A tryptophan, lying among leucines and charged side chains on a mostly helical surface, marked the site on the sulfurtransferase TusA against which this nanobody (VHH) was modelled. All structures and outcomes here were computed, and none came from an assay.

Target sequence: MSSVASEITVTVTIDARGQSCPGPLVSLARALKDARPGDVLELLATDPGSRSDVPAWARLTGNELIEATERDGEFRYLVRKA

Starting nanobody: QVQLQESGGGLVQAGGSLRLSCTTSGRLLSNAIMSWFRQAPGEEREFVGAIRRSSGLTDYADSVKGRFTISRDNAKNTFYLQMNSLKTEDTAVYYCAALQLDVDDDDEATKYWGQGTQVTVSS

Residues were numbered sequentially along each chain, not by an antibody scheme. In the starting model, the binder's CDR1 met that tryptophan, W57, while CDR2 gathered around target L60 and CDR3 spanned target L25 to K33. The framework touched target R51, S52 and A56. Each design was made from, and compared with, the best so far, called the parent sequence.

The first mutation, R52L, replaced a CDR2 arginine that lay against target L60 and T61. This binder was predicted to bind more strongly than the parent sequence and took its place. L52 kept only the L60 contact, so a leucine may have fitted that nonpolar neighbour better than a broad guanidinium group.

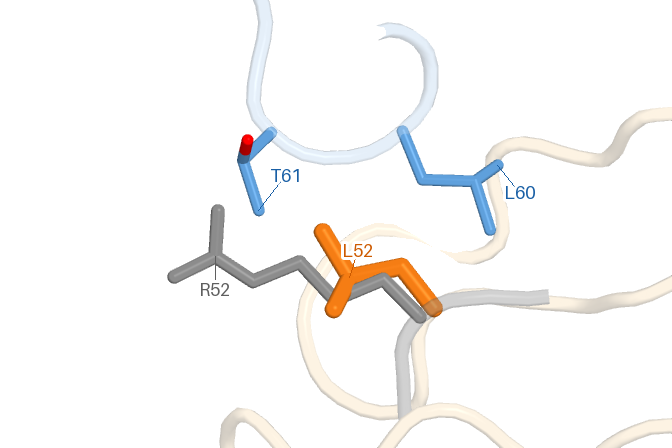
R52L beside target L60 and T61, with the old side chain gray, the new one orange and target residues blue. The close-ups each come from a single predicted structure, whose polar contacts are dashed; the discussion ignores those that don't recur across predictions.

L52K put a positive charge where that leucine met target L60. With it in place, the target was engaged about as well in the prediction, and the parent sequence was kept. K52 still touched L60; elsewhere binder D107 paired with target R30 and binder A109 left target V26. Lysine's methylene chain probably stood in for leucine, suggesting that charge alone was no obstacle.

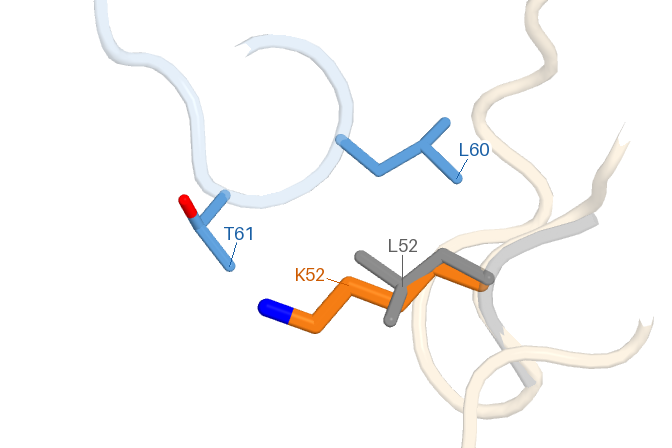
L52K beside target L60 and T61.

A50I enlarged a CDR2 alanine that only grazed target L60. The binder bearing it was predicted to engage the target far less tightly than the parent sequence did. No reliable pose emerged, perhaps because a branched side chain lacked room there.

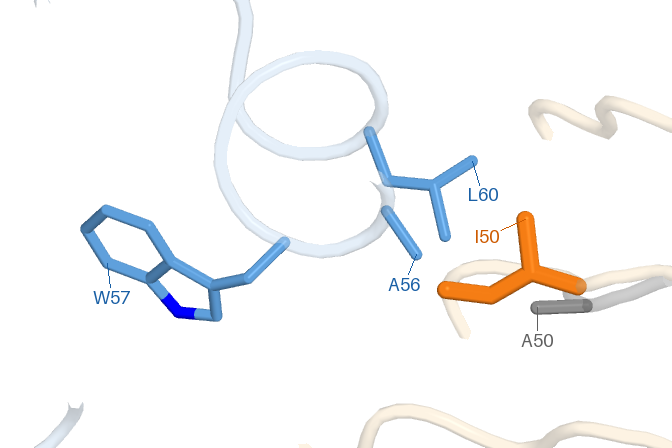
A50I laid onto the parent pose, with target A56, W57 and L60.

L57R changed a CDR2 leucine that, in this parent, just brushed target L60. This binder was predicted to bind about as strongly as the parent sequence and was not kept. R57 rested on L60 and hydrogen-bonded to the backbone of target R59, without an evident net benefit.

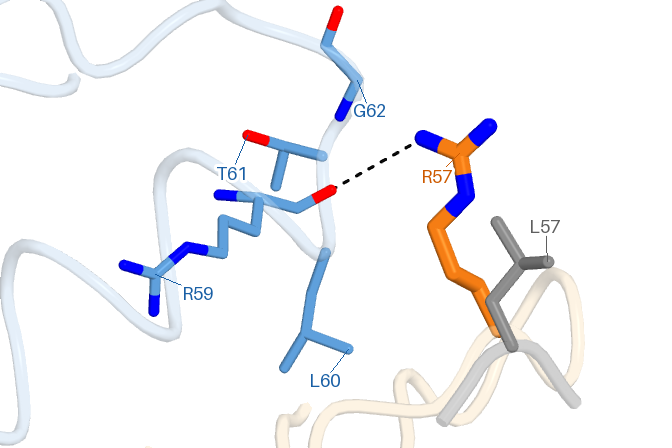
L57R with target R59, L60, T61 and G62.

V103E introduced an acid where a CDR3 valine nestled against target A29, R30 and K33. With it in place, modelled engagement was worse than for the parent sequence. E103 found no stable partner. Binder D106 and D107 gained salt bridges, but D104 lost its own, and L52 and L101 lost nonpolar contacts. The valine had probably been using the hydrocarbon stems of those basic target residues, which would suit a carboxylate poorly.

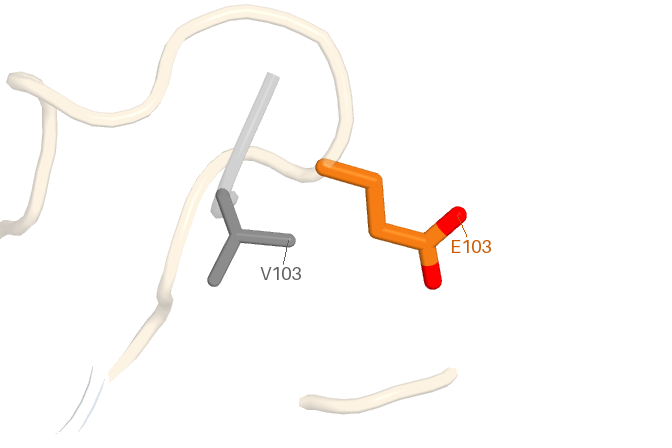
V103E, with the parent binder laid onto the new pose.

A50I, at the edge of target L60, was next combined with L99F, at a CDR3 leucine touching target L25. The binder bearing both was predicted to engage far less tightly than the parent sequence and could not be placed confidently. A50I had done the same alone, so the phenylalanine's effect remained unknown.

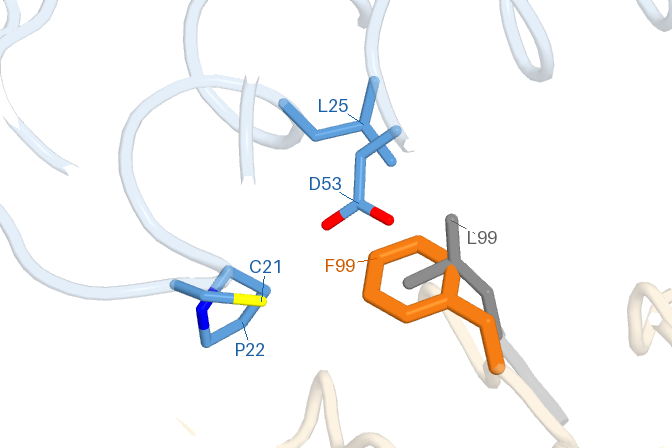
L99F with target C21, P22, L25 and D53.

L52F and L57F made aromatic two CDR2 leucines, one resting on target L60 and one skimming it. This binder was predicted to bind far more weakly than the parent sequence. Its pose was uncertain; two rings may have crowded L60, though neither was tested alone.

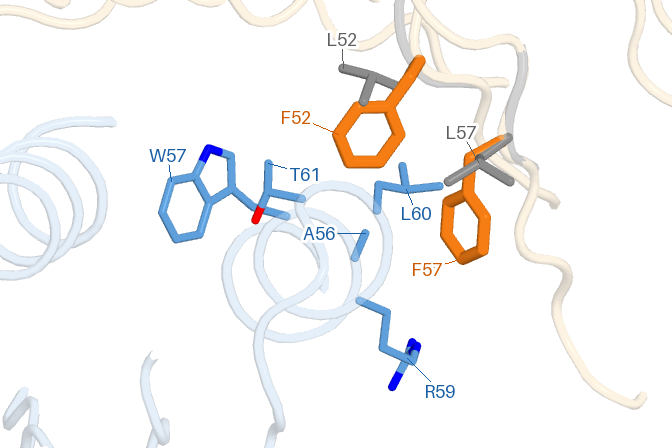
L52F and L57F laid onto the parent pose, near target R59, L60 and T61.

L101N and K111V altered two CDR3 residues, a leucine contacting target L25, V26 and W57 and a lysine salt-bridged to target D53. With both in place, predicted engagement was far worse than for the parent sequence, with no dependable pose. Putting an amide on a nonpolar patch, removing the charge pair, or both could have been responsible.

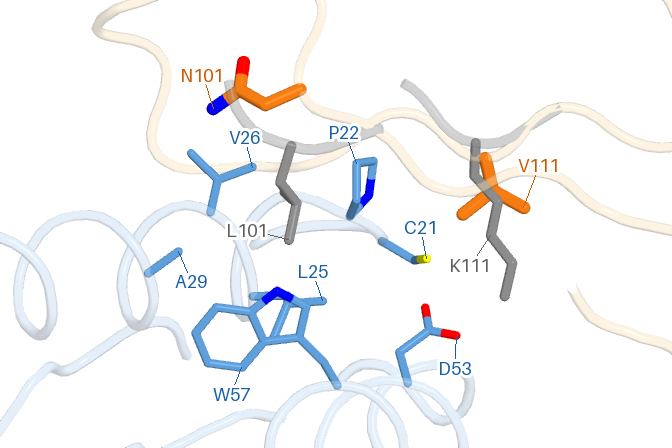
L101N and K111V laid onto the parent pose, near target L25, V26, D53 and W57.

K111N changed only the lysine paired with target D53. The binder bearing it was predicted to engage far less tightly than the parent sequence. The model settled on no clear arrangement, plausibly because a short, neutral amide could not replace the salt bridge.

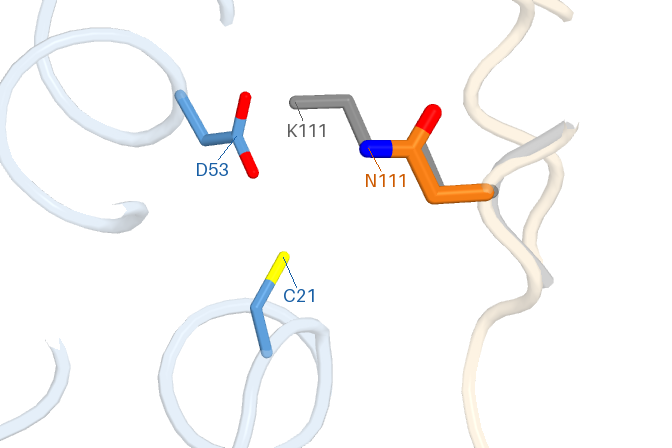
K111N laid onto the parent pose, with target C21 and D53.

I33T replaced the CDR1 isoleucine that lay against target W57 and L60. This binder was expected to bind far more weakly than the parent sequence, and its placement was unresolved. Threonine kept the branching but was smaller and more polar, so it probably covered these hydrophobic residues poorly.

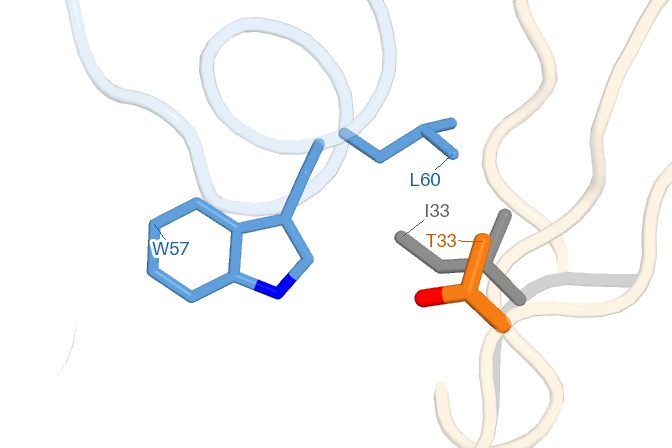
I33T with target W57 and L60.

K111R offered target D53 a different positive partner in place of the lysine. With this mutation, the target was engaged worse in the prediction than by the parent sequence. R111 kept the salt bridge, while binder A109 shifted from target V26 to P22. The penalty was milder than for asparagine, suggesting that both charge and shape mattered.

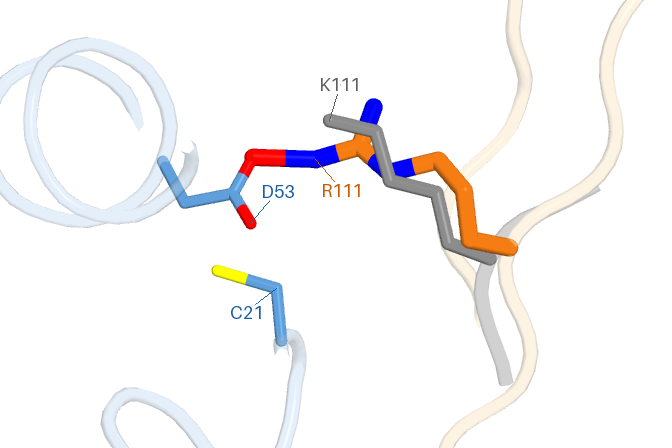
K111R with target C21 and D53.

L101P substituted proline for the leucine on target L25, V26 and W57. The binder bearing it was predicted to engage far less tightly than the parent sequence. No trustworthy pose resulted; proline, which restricts the backbone and lacks an amide hydrogen, may have distorted CDR3.

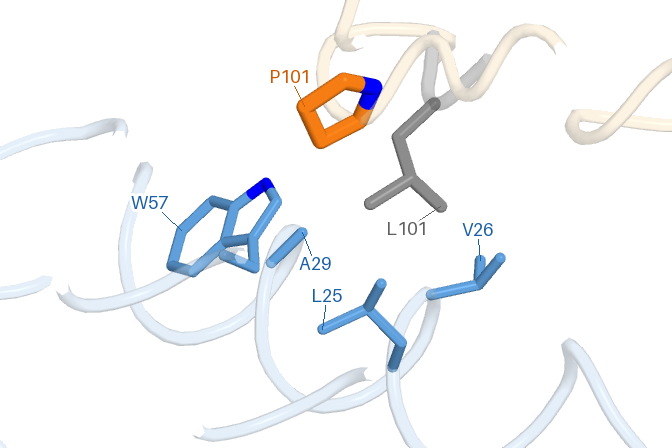
L101P with target L25, V26, A29 and W57.

D104N and D107Y neutralized two CDR3 acids, the first paired with target K33 and the second lacking a steady partner in this parent. This binder was computed to bind more weakly than the parent sequence. N104 hardly reached K33, and Y107 lay on target A29 and R30, while binder V103 lost A29 and binder D59 lost target L60. The missing salt bridge or competition from the ring could have explained the decline.

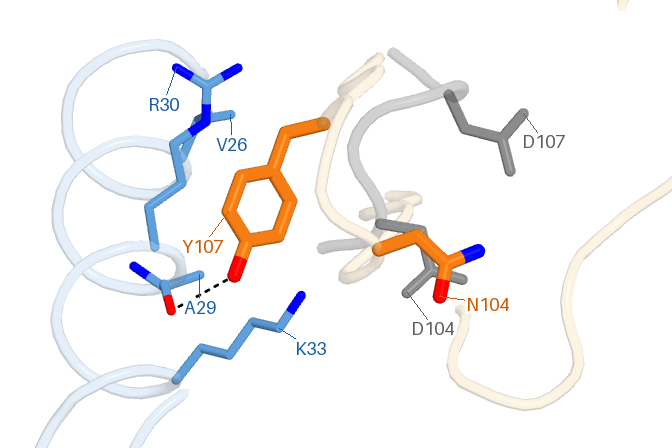
D104N and D107Y near target V26, A29, R30 and K33, with the parent binder laid onto the new pose.

I33N and D107Q placed amides at the isoleucine covering target W57 and L60 and at the same unpartnered aspartate. With both in place, modelled engagement was far worse than for the parent sequence, and the pose was undetermined. The I33T result made polarity at position 33 the likelier cause, although this pair did not isolate it.

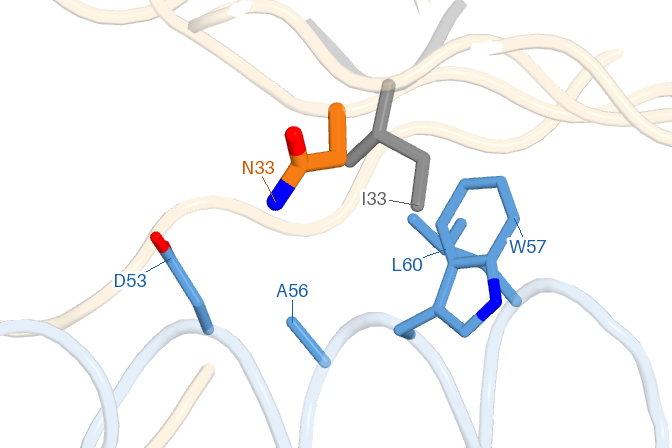
I33N with target D53, A56, W57 and L60.

L57V shortened the leucine skimming target L60, and A109W enlarged a CDR3 alanine lying on target V26. The binder bearing them was predicted to engage far less tightly than the parent sequence, without a reliable pose. Tryptophan may have been too large for the alanine's place, but the valine could also have contributed.

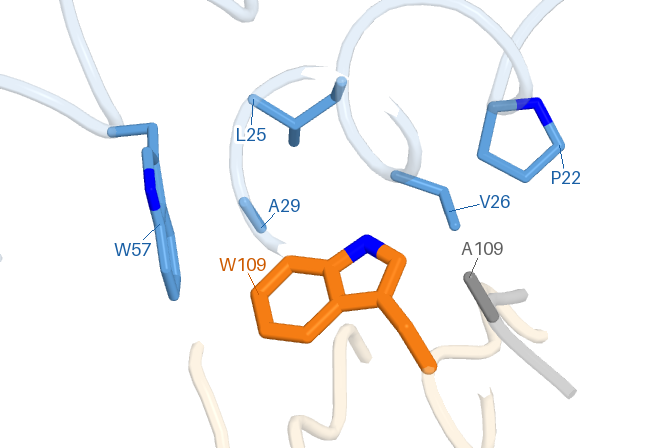
A109W with target P22, L25, V26, A29 and W57.

D59G removed a CDR2 side chain that paired with target R59 and touched L60, while L101F added bulk at the contact with target L25, V26 and W57. This binder was predicted to bind far more weakly than the parent sequence. With its position uncertain, a lost salt bridge, a looser backbone and crowding by the ring all remained possible causes.

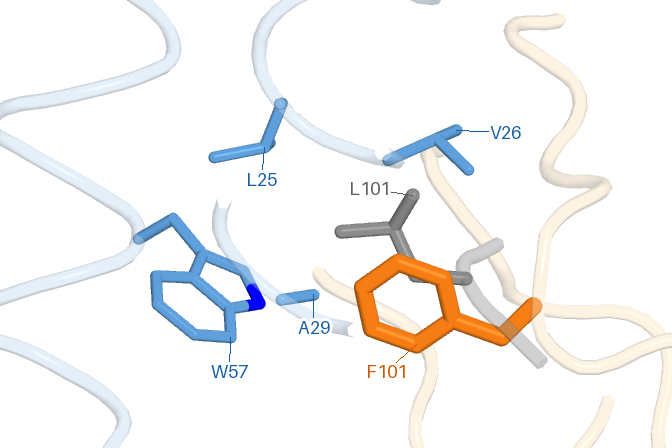
L101F laid onto the parent pose, with target L25, V26, A29 and W57.

L101V shortened the same leucine on target L25, V26 and W57. With it in place, predicted engagement was better, and this design became the parent sequence. V101 touched only L25, but binder L99 reached target D53, binder A109 met target P22, and binder D107 formed a salt bridge with target R30. A smaller, still nonpolar residue without proline's constraint may have let CDR3 settle more favorably.

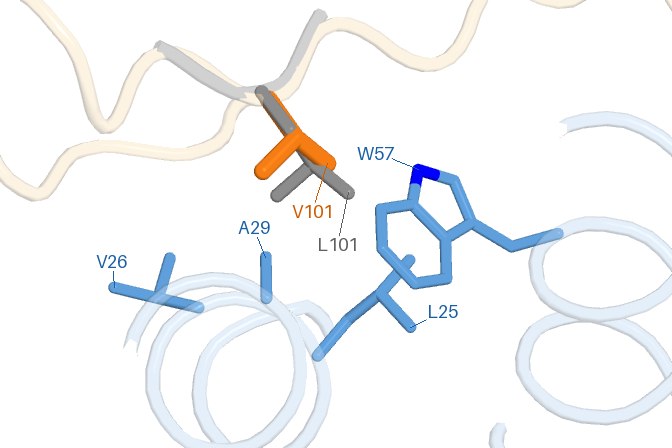
L101V with target L25, V26, A29 and W57.

L57K and E108W changed a CDR2 leucine, now resting on target L60, and a CDR3 glutamate that grazed target V26. The binder bearing both was predicted to engage more tightly than the parent sequence, and both were kept. K57 retained L60 and hydrogen-bonded to the backbone of target R59, W108 only grazed V26, and binder V103 gained contact with target K33. Neither mutation could be credited alone, especially as R57 had made a similar hydrogen bond without improvement.

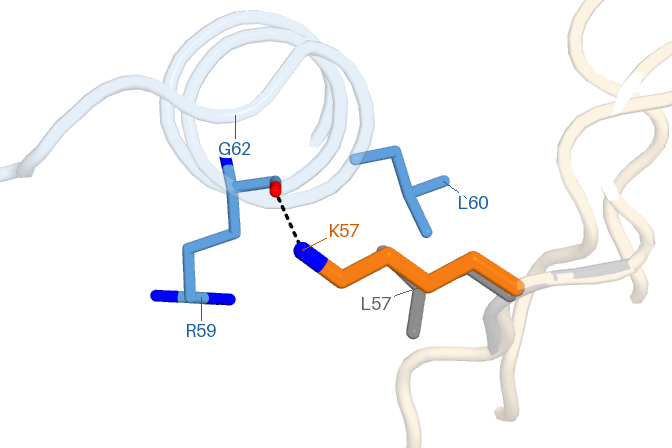
L57K with target R59, L60 and G62.

That design, carrying R52L, L57K, L101V and E108W, was the best overall. It was predicted to bind far better than the starting nanobody, with moderate confidence in the modelled interface.

Final sequence: QVQLQESGGGLVQAGGSLRLSCTTSGRLLSNAIMSWFRQAPGEEREFVGAILRSSGKTDYADSVKGRFTISRDNAKNTFYLQMNSLKTEDTAVYYCAALQVDVDDDDWATKYWGQGTQVTVSS

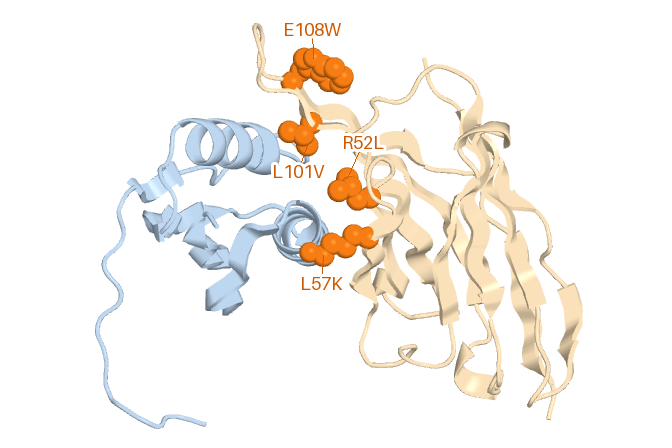
The final complex, with the target pale blue, the binder pale orange and side chains differing from the start as orange spheres.

Taken together, the predictions favored modestly sized aliphatic side chains against the TusA helices: binder I33 on target W57 and L60, L52 on target L60, L99 and V101 on target L25, and V103 against target A29, R30 and K33. They preferred alanine to isoleucine at binder position 50 and accepted a long basic residue at 57. Framework F37 and F47 added contacts around target S52 and A56 but were never varied.

Around that nonpolar core, the favored design matched the target's charges. Lysine at binder position 111, opposite target D53, had the clearest support. Binder acids E44, D59, D104 and D107 paired with target R51, R59, K33 and R30, respectively, though none was tested singly. The predictions argued against a polar residue at binder position 33, an acid at 103, proline at 101 and even arginine at 111. They also counseled caution with new aromatic rings at close contacts, although those were only tried alongside other mutations.